# Reshaping a minibinder against the Clostridium protease Prp

The surface in question is a largely helical face of the ribosomal processing cysteine protease Prp, from an unclassified Clostridium. Its leucines, alanines and phenylalanines lie among a few polar and charged side chains. Nothing here is measured at the bench: both the structures and the outcomes are computed.

Target sequence, possibly one domain of the protein: MTTVHIGACAVELKGHADAPRNEQDHDLVCAAISALTCTLAEVVRRAYVAGALLCEPQIKISPGNVCICCAPMANESTVLAAFTFFRCGMEILAESYPGHIQIS

Starting minibinder, 83 residues: SSSSSSSFQSFARRFIEALREYAKRKGLSAIQLAKLAAASLDALFEGDKEAVVEAAKEVLEESEDDDDNEEFIERLEELAEES

Co-folded model of the target and the binder:
Amino acid sequence: MTTVHIGACAVELKGHADAPRNEQDHDLVCAAISALTCTLAEVVRRAYVAGALLCEPQIKISPGNVCICCAPMANESTVLAAFTFFRCGMEILAESYPGHIQIS
Amino acid sequence: SSSSSSSFQSFARRFIEALREYAKRKGLSAIQLAKLAAASLDALFEGDKEAVVEAAKEVLEESEDDDDNEEFIERLEELAEES
Repeated sequence: MTTVHIGACAVELKGHADAPRNEQDHDLVCAAISALTCTLAEVVRRAYVAGALLCEPQIKISPGNVCICCAPMANESTVLAAFTFFRCGMEILAESYPGHIQIS
Repeated sequence: SSSSSSSFQSFARRFIEALREYAKRKGLSAIQLAKLAAASLDALFEGDKEAVVEAAKEVLEESEDDDDNEEFIERLEELAEES
């Protein structure tokens, strides 16, 4: 099971999806999590380069451990939209694949 | 600042609401969601409403040709124009 914590400008993913009876679902869920995570991280990285963040973001991505945290400038809306998209994607996955993802 | 930034934020919120409603009705596979996320990266960064809609169309058109997909695509096109 992957535990997901999502704030307005921060996400943290911890844990290991247990091997369910359907191993294809496990692989698909892991791939979707990776795609959502990498997309969010890249938007945050590009925002920093563009000068849209107040300080250097925290981006740590490793097996079973993801932390993406940043401080967008007051007028920045693209980064906030990317975090909202990430939350939506995780909620869809948690609904479609119960027992693989828990959102807090 | 920019009125285009505010317009994209409104579009993005409505797009996500529409996507979630579609997902409840038809279901989205993990593969479709992964493809949508990857295809939306540049569009999200640039705040390009038309590029977000185009990315969604490409992902949905790869699946079965069915009436619900066409209706959802029309809804997305309306959102991009109205914003």

The starting design has no reliably predicted placement on Prp. Each variant is built on, and compared with, the best design so far, called the incumbent. Swaps always refer to the binder.

## Phenylalanine 8 to methionine, isoleucine 16 to serine

The predicted effect of Met8 and Ser16 on binding is strongly favorable. The binder now finds a defined position, with these first-helix residues against the target's Ser77 and Cys88, respectively. A flexible methionine and a small serine may let the helix lie closer, though their contributions cannot be separated. Both carry forward.

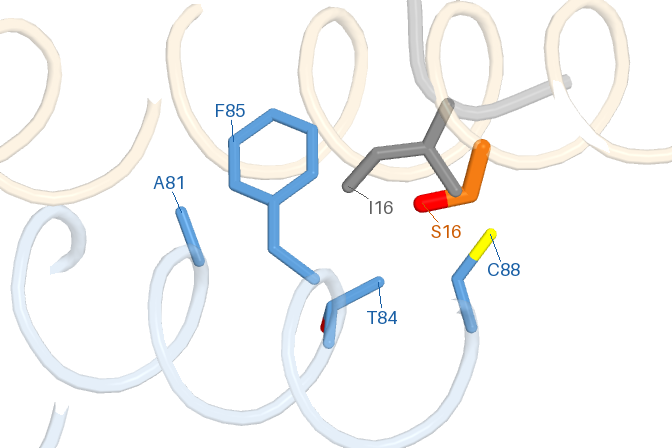
Isoleucine 16 to serine near target Phe85 and Cys88, with the old side chain gray, the new one orange and target residues blue. Throughout, dashed lines are the polar contacts of just the one model drawn; the text follows the consensus of the predictions, so the two can differ.

## Alanine 30 to lysine, phenylalanine 45 to isoleucine

Between the incumbent and the Lys30/Ile45 variant, the better predicted binder is the incumbent, by far. In its second helix, Ala30 nestles against target Leu28 and Tyr97, with a backbone hydrogen bond to the tyrosine, while Phe45 meets target Arg46. The variant cannot be placed reliably, perhaps because lysine crowds the first site or isoleucine fits the second poorly.

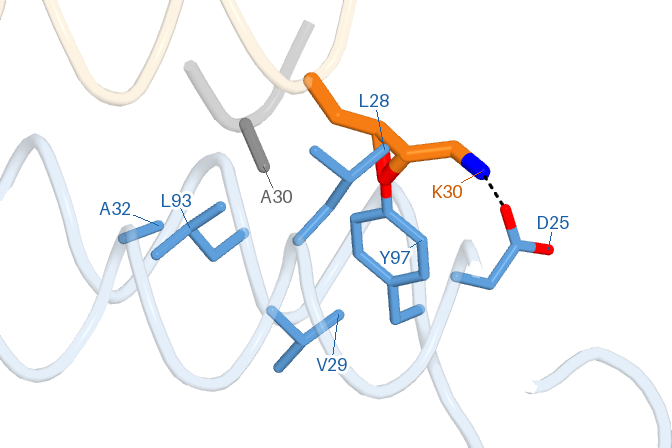
Alanine 30 to lysine beside target Leu28 and Tyr97.

## Lysine 24 to glutamine, leucine 33 to valine

With Gln24 and Val33, the binder is predicted to hold Prp much less firmly. Lys24, in the first helix, only grazes target Glu95, whereas Leu33, in the second, rests on target Ile92 and Leu93. No dependable complex emerges. Valine may be too short for that hydrophobic patch, although the lost charge could also matter.

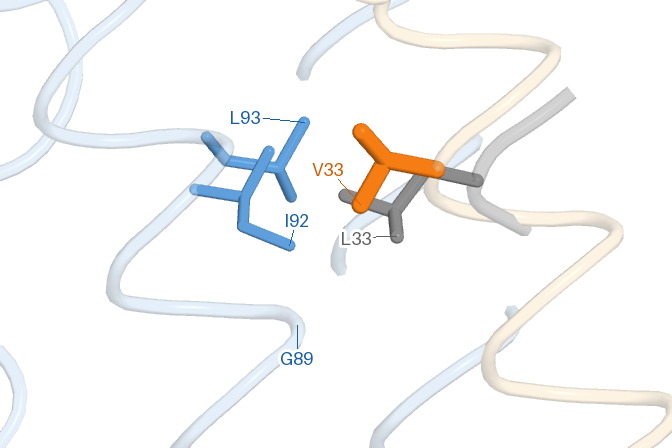
Leucine 33 to valine beside target Ile92 and Leu93.

## Leucine 44 to valine, glutamate 46 to aspartate

In the model, the Val44/Asp46 variant binds far worse than the incumbent. Within the second helix, Val44 keeps leucine's contact with target Phe85 and adds Ala82, while neither acid at 46 has a steady partner. Binder Ser40 gains target Phe85, and Arg20 loses Cys88. These shifts hardly explain the drop; both new residues are poorer helix formers, which may contribute.

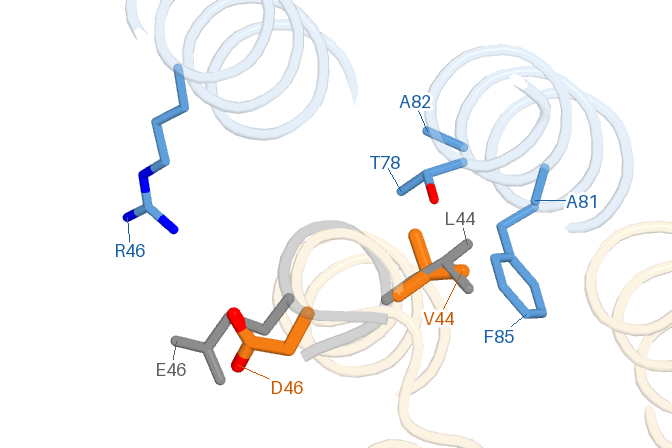
Leucine 44 to valine and glutamate 46 to aspartate, with target Arg46, Ala82 and Phe85.

## Arginine 20 to lysine, aspartate 42 to methionine

Lys20 and Met42 together have a favorable computed effect on binding. In the first helix, lysine retains arginine's contacts with target Cys88 and Ile92 and its salt bridge to Glu91, but drops the bridge to Glu95. In the second, methionine trades aspartate's salt bridge with target Arg46 for packing against Glu42, Val43 and Arg46. Charged side chains have hydrocarbon stems, which plausibly suit methionine. Binder Leu19 and Ser40 also reach target Phe85. This becomes the incumbent.

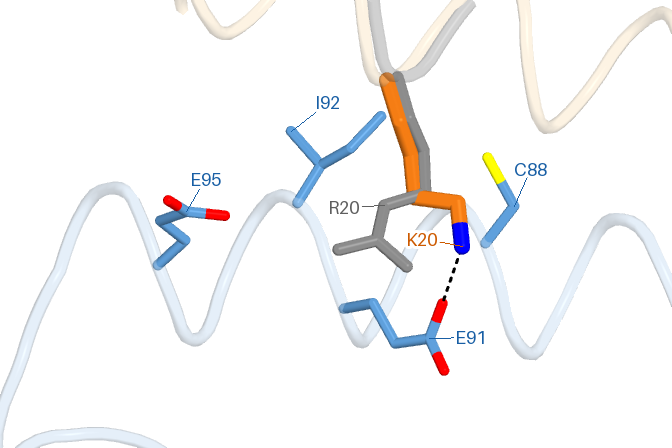
Arginine 20 to lysine among target Cys88, Glu91, Ile92 and Glu95.

## Isoleucine 31 to methionine, glutamate 64 to methionine

Against the Met31/Met64 variant, the incumbent is much the better predicted binder. Ile31, in the second helix, leans on target Leu28, but methionine merely brushes target Ala31. Loop position 64 has no steady target contact either way. Contacts elsewhere come and go, so losing isoleucine's compact fit is only one possible cause.

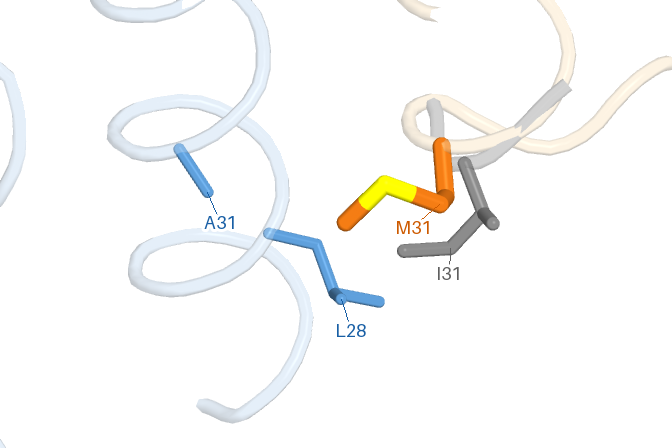
Isoleucine 31 to methionine beside target Leu28 and Ala31.

## Alanine 23 to glutamine, methionine 42 to glutamate

With Gln23 and Glu42, the modelled grip on Prp is far weaker. Glutamine keeps alanine's first-helix contact with target Ile92 and adds a hydrogen bond to Ser96. Glutamate, however, only skims target Thr39, Val43 and Arg46, and binder Leu41 loses target Leu36 and Phe86. A new hydrogen bond may not make up for looser packing.

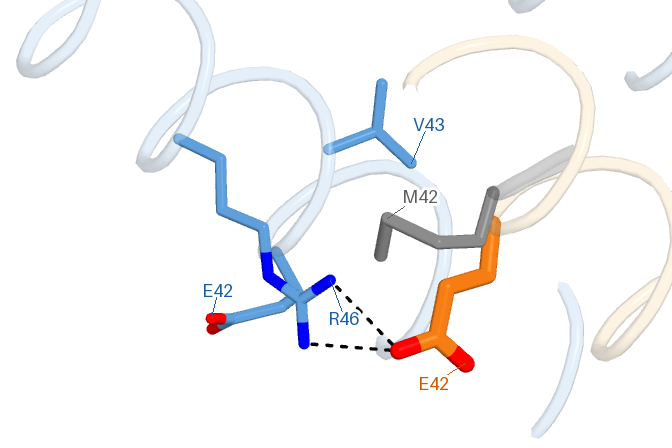
Methionine 42 to glutamate facing target Glu42, Val43 and Arg46.

## Serine 16 to leucine, leucine 36 to lysine

The Leu16/Lys36 variant's predicted binding falls far short of the incumbent's. Ser16 sits against target Cys88, and second-helix Leu36 lies just within reach of target Phe85; the variant has no settled position. Neither does the starting design, with isoleucine at 16, which suggests limited room there, though the new lysine may share the blame.

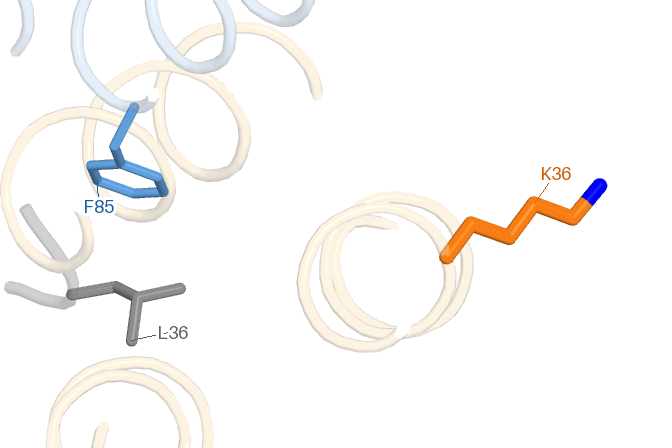
Leucine 36 to lysine near target Phe85, with the variant overlaid on the earlier design's pose.

## Lysine 24 to serine, leucine 41 to lysine

The computed effect of Ser24 and Lys41 on binding is sharply unfavorable. Lys24 is peripheral, but Leu41, in the second helix, occupies a hollow formed by target Leu36, Thr39, Leu40, Ala82, Phe85 and Phe86. The model no longer places the binder with confidence. Burying a charge in so nonpolar a site is the likeliest reason.

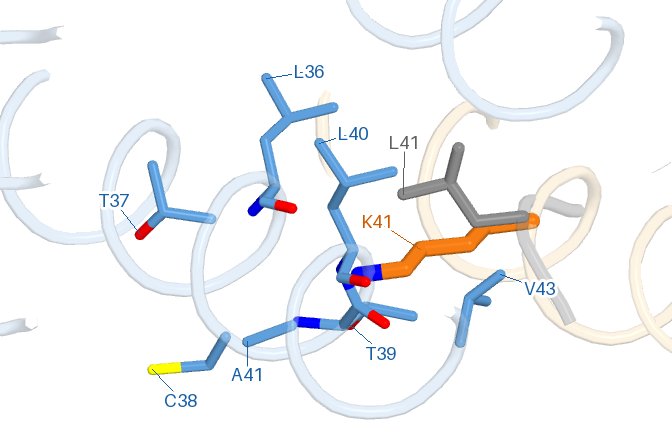
Leucine 41 to lysine near target Leu36, Thr39 and Leu40, with the variant overlaid on the earlier design's pose.

## Glutamine 9 to leucine, phenylalanine 45 to leucine

Of the incumbent and the Leu9/Leu45 variant, the model greatly prefers the incumbent. First-helix position 9 touches target Leu80 with either side chain. Phe45 spans target Val43, Arg46, Ala47, Thr78 and Val79, with a backbone hydrogen bond to Thr78; leucine retains only Val43 and Arg46. The smaller footprint may cost something, but neither swap is tested alone.

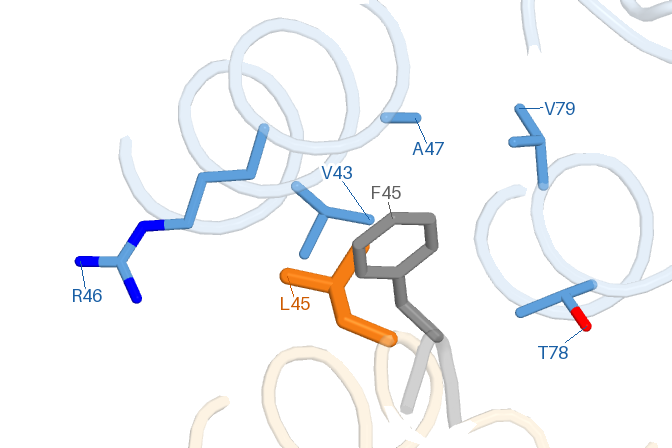
Phenylalanine 45 to leucine among target Val43, Arg46, Ala47, Thr78 and Val79.

## Leucine 33 to tryptophan, alanine 34 to phenylalanine

With Trp33 and Phe34, the binder is expected to hold on far less firmly. In the incumbent, Leu33 fits against target Gly89, Ile92 and Leu93, and Ala34 against target Ala32. Such small target residues allow a close approach, leaving little space for two aromatic rings. That may explain why no convincing complex forms.

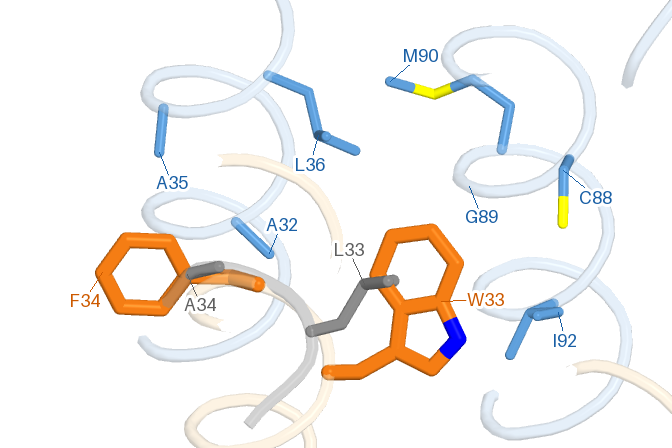
Leucine 33 to tryptophan and alanine 34 to phenylalanine, with target Ala32, Gly89 and Ile92.

## Alanine 37 to valine, leucine 41 to methionine

The Val37/Met41 variant outperforms the incumbent in predicted binding. A turn before position 41, valine keeps alanine's contact with target Leu36 and extends to Phe85. Methionine occupies leucine's hollow, retaining every partner except Phe86. Binder Ala12 and Ala38 also gain target Phe85 and Thr39, respectively, while some other contacts lapse. Modest added bulk beside a flexible chain may improve the fit. Both swaps are kept.

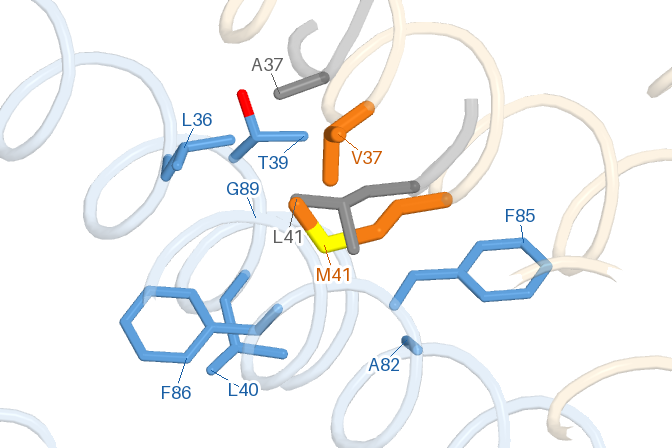
Alanine 37 to valine and leucine 41 to methionine, with target Leu36, Thr39, Leu40 and Phe85.

## Serine 40 to methionine, phenylalanine 45 to leucine

Met40 and Leu45 have essentially no net effect on computed binding. Methionine touches target Phe85, as serine does. Leucine again gives up target Ala47 and Val79, while binder Leu44 picks up Ala81 and Ala82. The ring at 45 thus seems dispensable in this setting, possibly through compensation nearby. The incumbent stays.

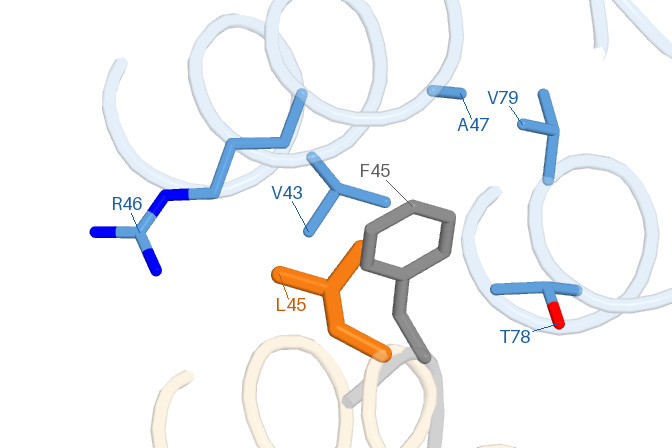
Phenylalanine 45 to leucine beside target Val43, Arg46, Ala47 and Val79.

## Phenylalanine 11 to serine, methionine 42 to glutamate

Between the incumbent and the Ser11/Glu42 variant, neither is the better predicted binder. Serine abandons the first-helix ring's contact with target Phe85, though binder Ser16 and Leu19 now reach that residue. Glutamate shifts onto target Thr39, close to the like charge of target Glu42. The contacts do not readily explain this tolerance, but glutamate at 42 alone may not account for the earlier Gln23/Glu42 result. Neither swap is kept.

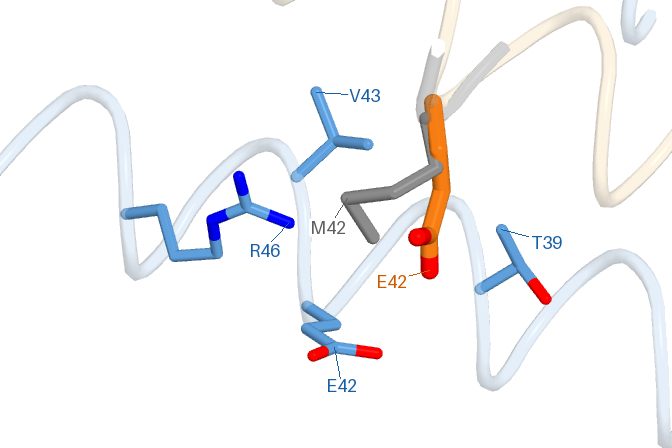
Methionine 42 to glutamate near target Thr39, Glu42, Val43 and Arg46.

## Alanine 38 to tryptophan, serine 40 to glutamate

With Trp38 and Glu40, the predicted hold on Prp is much weaker. These second-helix positions face target Thr39 and Phe85, respectively, and the variant has no reliable placement. Tryptophan may not fit where alanine does. Since position 40 accommodates methionine, any trouble from glutamate more likely reflects charge than size.

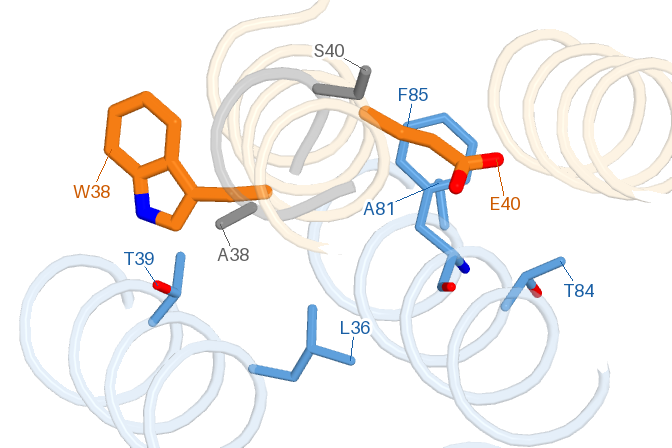
Alanine 38 to tryptophan and serine 40 to glutamate near target Thr39 and Phe85, with the variant overlaid on the earlier design's pose.

## Serine 5 to threonine, lysine 20 to arginine

The Thr5/Arg20 variant's modelled binding roughly matches the incumbent's. Early in the first helix, threonine loses serine's faint contact with target Ser77. Arginine only grazes target Glu91 and Ile92, without lysine's salt bridge or Cys88 contact. That bridge appears not to be decisive here. The incumbent remains.

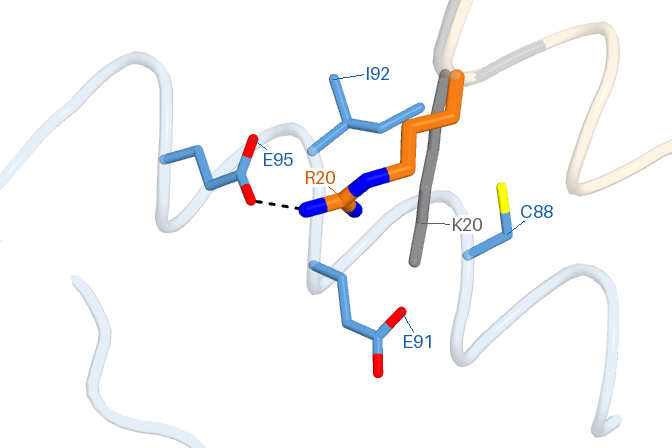
Lysine 20 to arginine near target Cys88, Glu91 and Ile92.

## Lysine 20 to arginine, methionine 41 to leucine

The predicted effect of Arg20 and Leu41 on binding is unfavorable. Arginine bridges to target Glu91 and touches Ile92, but misses Cys88. Leucine lacks methionine's contacts with target Leu36 and Leu40, and binder Val37 loses target Phe85. Because arginine is tolerated alongside Thr5, the likelier cause is leucine, which may fit less well next to Val37.

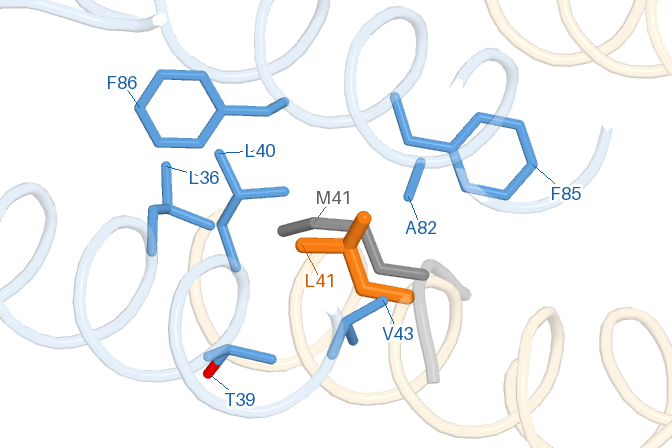
Methionine 41 to leucine among target Leu36, Thr39, Leu40, Ala82 and Phe85.

## What Prp wants from a binder

The best design carries Met8, Ser16, Lys20, Val37, Met41 and Met42. It has a confidently modelled interface and is predicted to bind far better than the start.

Final sequence: SSSSSSSMQSFARRFSEALKEYAKRKGLSAIQLAKLVAASMMALFEGDKEAVVEAAKEVLEESEDDDDNEEFIERLEELAEES

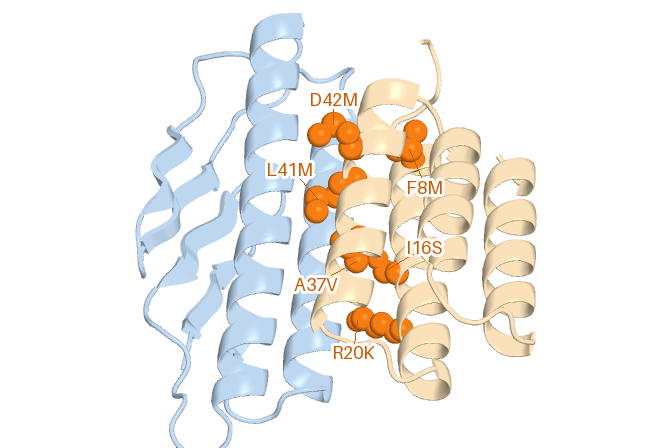
The whole final complex, with the target pale blue, the binder pale orange and side chains that differ from the start as orange spheres.

The predictions favor two helices laid closely over a nonpolar surface. At its center, binder Met41 sits among target Leu36, Thr39, Leu40, Ala82 and Phe85, with Val37 alongside. Target Phe85 also draws in binder positions 11, 12, 15, 40 and 44. Farther along, medium-sized hydrophobic side chains suit the site: Leu33 against target Ile92 and Leu93, and Ile31 against target Leu28. Small residues appear preferable at binder positions 16, 30, 34 and 38.

The rim is more forgiving in the model. Binder position 20 takes lysine or arginine near target Glu91. Met42 and Phe45 cover target Val43 and Arg46, yet each can be replaced in some combinations.

The predictions argue against bulky residues at the close-fitting positions, charges at 40 or 41, and trimming Leu33 or Leu44 to valine. Because every swap comes with a partner, these preferences remain inferences.